Mutating a minibinder against a Methylosinus S24 family peptidase

The starting design was a 71-residue minibinder, modelled with its sheet and neighbouring loops lying against the strands of an S24 family peptidase from Methylosinus.

Target: MGFNGKTRAATPDAAQLIRSTGFSMAPTIADRALIMVDRFSRDVVDGEIYVVSLGDEVRIKRVHKAISGKITLESDNDDKRLFPDEELSPADSMQLRVRGRAFWTEKEL

Starting binder: SIAKELSEKLKRRFGKVKVEIDEKEDKLIAYGKNFVVEQDGDTVTFYPLDKNGKELLPAAEINAYDFLDLI

The predicted pose of the binder on its target:
Amino acid sequence: MGFNGKTRAATPDAAQLIRSTGFSMAPTIADRALIMVDRFSRDVVDGEIYVVSLGDEVRIKRVHKAISGKITLESDNDDKRLFPDEELSPADSMQLRVRGRAFWTEKEL
Amino acid sequence: SIAKELSEKLKRRFGKVKVEIDEKEDKLIAYGKNFVVEQDGDTVTFYPLDKNGKELLPAAEINAYDFLDLI
Repeated sequence: MGFNGKTRAATPDAAQLIRSTGFSMAPTIADRALIMVDRFSRDVVDGEIYVVSLGDEVRIKRVHKAISGKITLESDNDDKRLFPDEELSPADSMQLRVRGRAFWTEKEL
Repeated sequence: SIAKELSEKLKRRFGKVKVEIDEKEDKLIAYGKNFVVEQDGDTVTFYPLDKNGKELLPAAEINAYDFLDLI
């Protein structure tokens, strides 16, 4: 891996770097880990991770979209008492705002 | 300089990060496990890498002081 002093072209409007809070997506995304979000990738692909909002709450979840249009928000953490999966009503599915796809998170050395 | 402050914070936050710094020009390149950070003045460009060290797109451009607050 090497940079020869060149800066790659950035797309500032497409990408956002954020910091995770909490454990709902552990171990996939660690607490306080850096996450890159592609803000133009907002069409749900089944099983990918998205930053979403419903009302005032912003969440990072794995999104499942059935052919019927049914949306389920999955927490990757196996403790389903603390981090349950959420099957959205049709009304909530229509109001869900997908803000971008989380496509990268920092890894520990 | 921003580069010096960033170098210190990256090393504190990530530990095993390789940092190349030019304080005179206020520039830095840092190599993490799965990312590269490039700083030039008050601009940081963040390059996420895949497991093979290949750059993922898109990269992010962020104000250096905002990046300092993030890490």

Binder Phe46 sat in a hydrophobic patch formed by target Leu17, Leu34, Met36 and Trp104, while binder Asn34 and Leu49 hydrogen-bonded along the target's C-terminal stretch. All structures and outcomes here were computed, not measured. Mutations always refer to the binder, and each candidate was built on the baseline, the best design up to that point.

The first candidate carried Y31A and T45L, at strand positions with no steady target contact. My guess from the modelling is that they left binding about unchanged. Neither new side chain engaged the target, which probably explains it, and neither was kept.

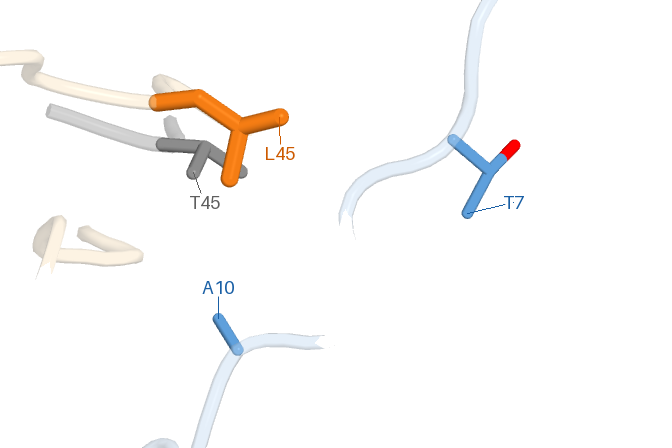
T45L near target Thr7 and Ala10, with the old side chain gray, the new one orange and target residues blue. Only one of the repeated predictions is pictured each time, with dashes for its possible hydrogen bonds; only those that persist from model to model count as bonds in the text.

Next came K16R, F35Y, P48E and A59K. Binder Phe35 had rested on target Trp104, and binder Pro48 on target Met36, Phe103 and Trp104; the other two only grazed the target. With these introduced, the predicted complex was far weaker. No reliable pose emerged. A charge at position 48, against hydrophobic residues, was a plausible cause, though it was not tested alone.

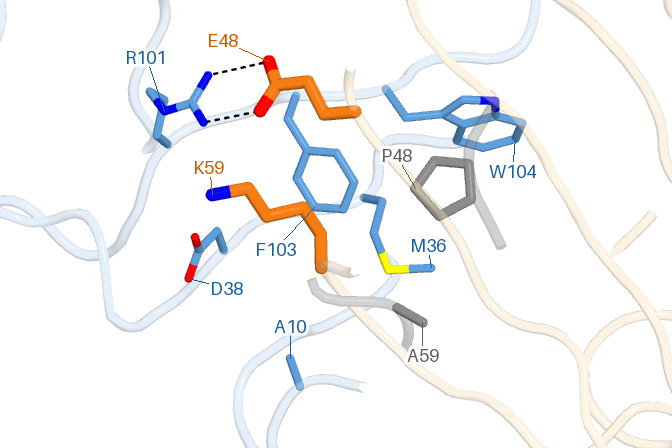
A59K and P48E beside target Ala10, Met36, Phe103 and Trp104.

Y31K and F46S changed a noncontacting tyrosine and the ring in the hydrophobic patch. Flag on this pair: a large predicted affinity loss. The binder could not be placed with confidence, probably because serine is too small and polar to cover that patch.

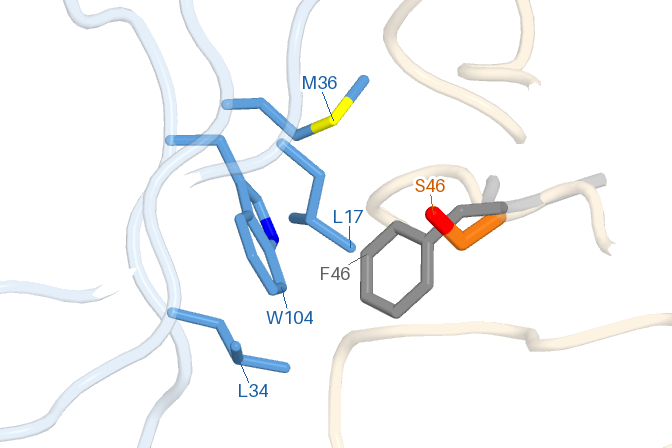
F46S, overlaid on the earlier pose, among target Leu17, Leu34, Met36 and Trp104.

K16F and L49W replaced a lysine that brushed target Leu109 and a leucine whose backbone hydrogen-bonded to target Trp104. What they produced was much weaker predicted binding. The bulky rings may have disturbed the loops, but there was no dependable pose to check.

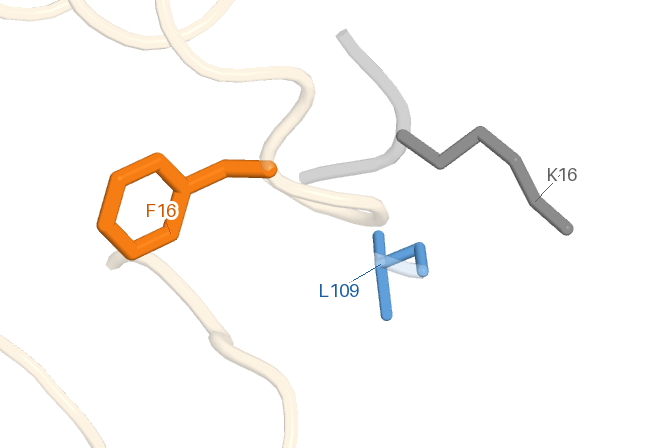
K16F, overlaid on the earlier pose, near target Leu109.

K16R and F35L altered that same lysine and the ring lying on target Trp104. My reading of the prediction is that they weakened binding greatly. Again no convincing pose appeared. Lost aromatic packing was one suspect, though the arginine could not be cleared.

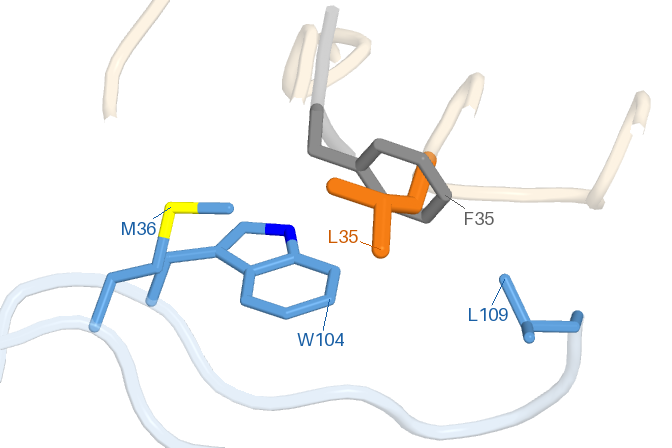
F35L with target Met36, Trp104 and Leu109.

K33G and L57I were also made on the starting design. Binder Lys33 had lain along target Lys107, Glu108 and Leu109, bonding to the Glu108 backbone, and binder Leu57 had skimmed target Phe103. With both introduced, the modelled complex was tighter, and this became the baseline. Both new residues touched only lightly, while binder Phe14 gained target Leu34. Glycine may have let the loop settle better, despite the lost contacts.

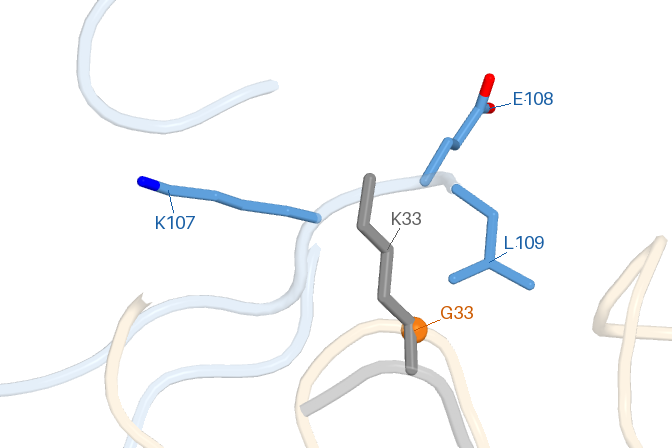
K33G beside target Lys107, Glu108 and Leu109.

I29E, E38G, P48K and A59F followed. Binder Ile29 and Glu38 had touched target Phe3, the proline still lay on its hydrophobic partners, and the alanine made only glancing contact. Flag on this set: a large predicted affinity loss. No trustworthy pose remained. Either charge at position 48 had now accompanied a collapse, although the two strand mutations could also have destabilized the binder.

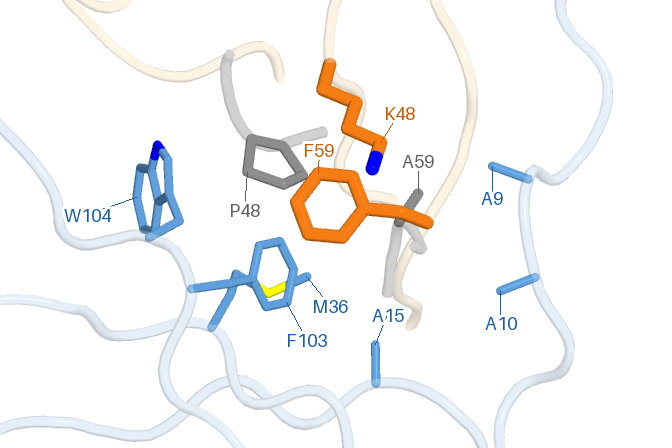
A59F and P48K, overlaid on the earlier pose, near target Ala15, Met36, Phe103 and Trp104.

S7V and A60V changed a helix serine without steady contacts and an alanine resting on target Met36. The result was weaker predicted binding. Binder Val60 added target Ala15, while binder Pro58 lost target Asp38. These contacts did not clearly explain the drop.

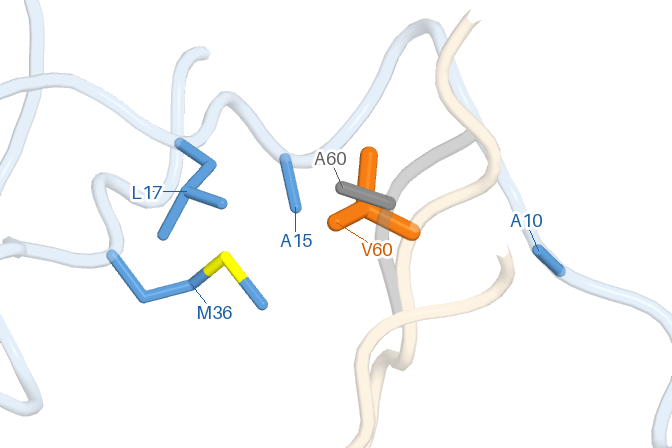
A60V with target Ala10, Ala15, Leu17 and Met36.

A60V was then paired with V17I, at a loop position lacking steady contact. My guess from the modelling is that this pair strengthened binding, and both were carried forward. The pose shifted: binder Val60 met target Pro12 and Met36, binder Ile17 grazed target Leu109, and binder Ile57 took over target Phe103 from binder Pro48. The worth of Val60 apparently depended on the accompanying mutation.

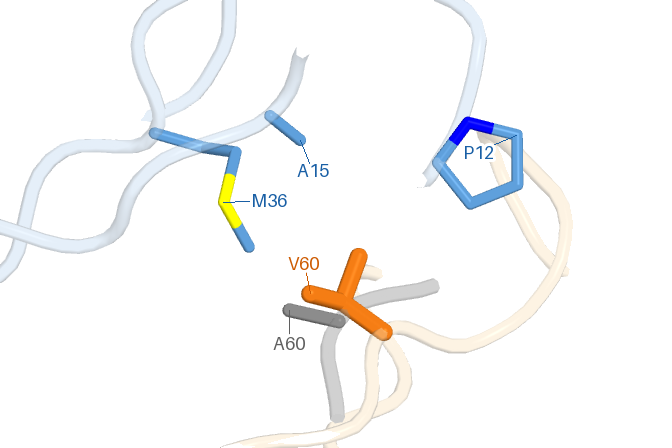
A60V near target Pro12, Ala15 and Met36, with the old binder overlaid on the new pose.

F14Y, K16P, E25K and T45K came together. Binder Phe14 had contacted target Leu34 and Glu106, binder Lys16 had hardly reached target Leu109, and the others had no steady partners. With these introduced, the predicted complex was tighter, and all four joined the baseline. Binder Tyr14 hydrogen-bonded to target Glu106, and the backbone of binder Asp69 to target Arg19. The added hydroxyl was the likeliest contributor, since the other new residues made no lasting contact.

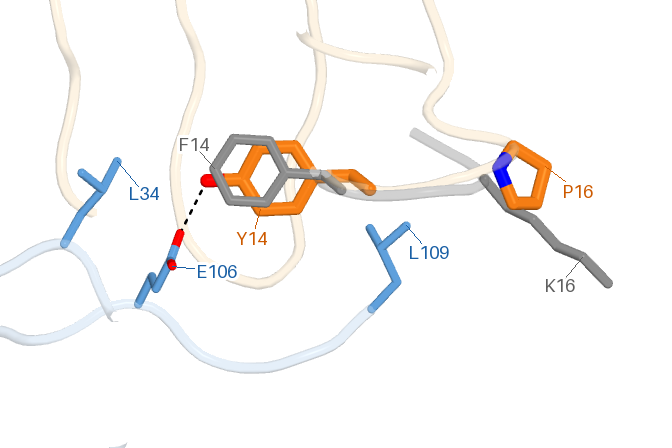
F14Y and K16P with target Leu34, Glu106 and Leu109.

F46A and L56F changed the ring in the hydrophobic patch and a leucine lying on target Phe103 and Trp104. Flag on this pair: a large predicted affinity loss. Binder Phe56 kept the leucine's partners, but binder Ala46 scarcely reached target Met36, the pose moved, and binder Leu49 lost its backbone bond. As with serine, a small residue at 46 probably left the patch unfilled.

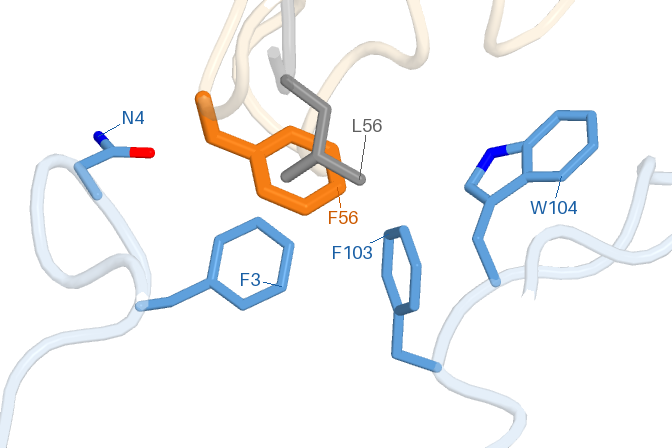
L56F near target Phe3, Asn4, Phe103 and Trp104.

Y14F and F35I altered the tyrosine bonded to target Glu106 and the ring that by now touched both target Trp104 and Glu106. What they produced was weaker computed binding. The hydroxyl's bond vanished, binder Ile35 kept only target Trp104, and binder Asn34 lost its backbone bond to that tryptophan. Either mutation could have been responsible.

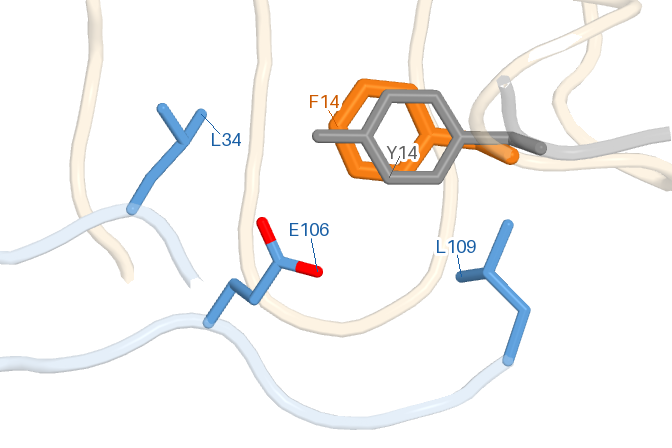
Y14F beside target Leu34, Glu106 and Leu109.

F46M and I62A replaced the central ring and an isoleucine on target Leu17. My reading of the prediction is that they weakened binding. Binder Met46 still reached the whole patch, which may be why the loss was milder than with serine or alanine. Binder Ala62 lost contact, however, and binder Leu49 lost its backbone bond.

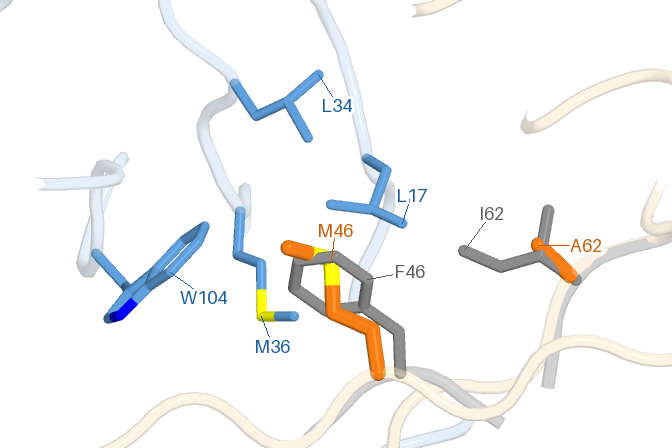
F46M and I62A among target Leu17, Leu34, Met36 and Trp104.

L49Y and L70S changed two leucines, the first bonded through its backbone to target Trp104, the second resting on target Leu17 and Ile18 and bonded to target Arg19. With these introduced, the modelled complex was about as tight as before, and the baseline stayed. Binder Tyr49 kept the bond, which needs no particular side chain. Binder Ser70 made only faint contact, perhaps offset by binder Leu56 and Ile57 reaching target Phe3.

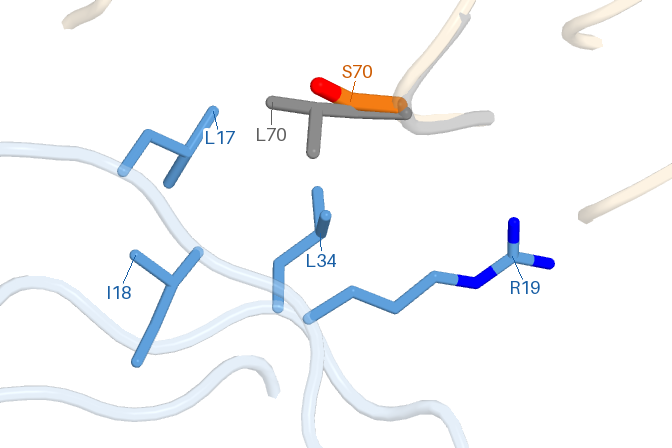
L70S with target Leu17, Ile18, Arg19 and Leu34.

R13Q and P48Y replaced an arginine, which salt-bridged target Glu106 and bonded to the target Arg32 backbone, and the proline on target Met36 and Trp104. Flag on this pair: a large predicted affinity loss. Binder Gln13 made neither interaction. Binder Tyr48 still packed, but binder Leu56 lost target Phe103 and Trp104, and binder Asn34 lost its backbone bond. Both lost charge and crowding probably mattered.

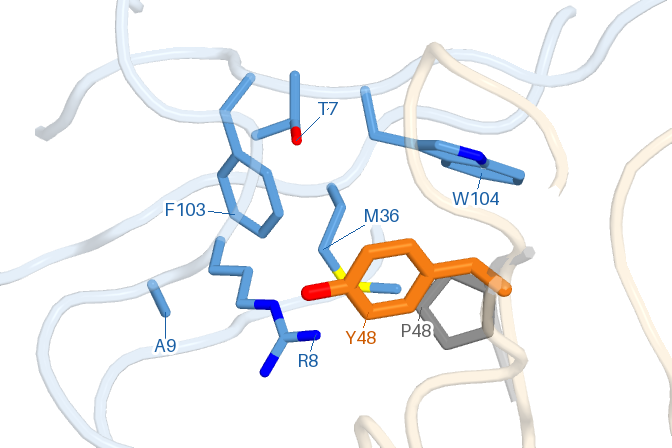
P48Y near target Met36, Phe103 and Trp104.

R13K and N34Y changed that arginine and the asparagine bonded to target Trp104 and the backbone of target Thr105 and Lys107. The result was weaker predicted binding. Binder Lys13 preserved the salt bridge and hydrogen bond, whereas binder Tyr34 lost the bonds to target Thr105 and Lys107, making the missing amide the likelier cause.

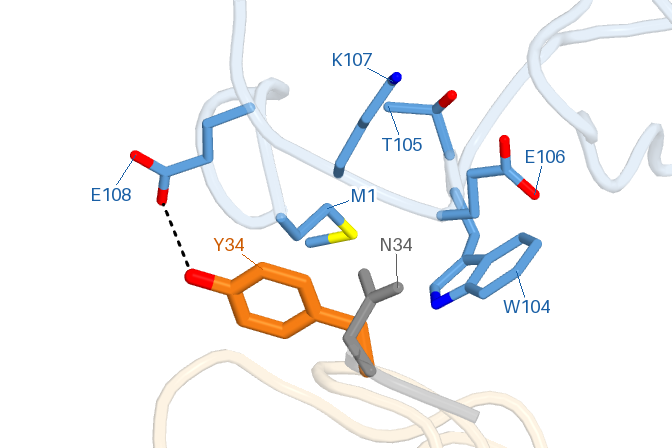
N34Y along target Trp104, Thr105, Glu106 and Lys107.

The best design carried F14Y, K16P, V17I, E25K, K33G, T45K, L57I and A60V. It was predicted to bind far better than the start, with a confidently modelled interface.

Final binder: SIAKELSEKLKRRYGPIKVEIDEKKDKLIAYGGNFVVEQDGDTVKFYPLDKNGKELIPAVEINAYDFLDLI

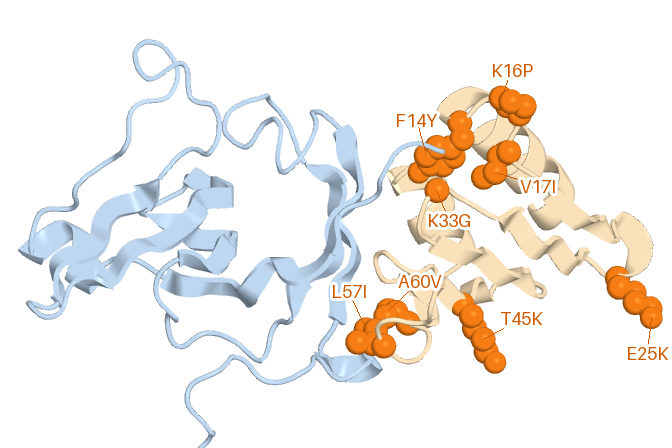
The final complex, with the target pale blue, the binder pale orange and side chains that differ from the start as orange spheres.

Overall, the predictions favored a large hydrophobic residue at binder position 46, preferably phenylalanine, over target Leu17, Leu34, Met36 and Trp104, with binder Phe35 and a compact Pro48 also against that tryptophan. On the polar side, they favored binder Asn34 bonding to the target backbone, and a positive charge at binder position 13 plus Tyr14 facing target Glu106. Binder positions 31, 45 and 70 looked tolerant. Although the mutations always came in groups, the predictions argued against shrinking 46, putting charge or bulk at 48, or replacing Asn34 or Phe35.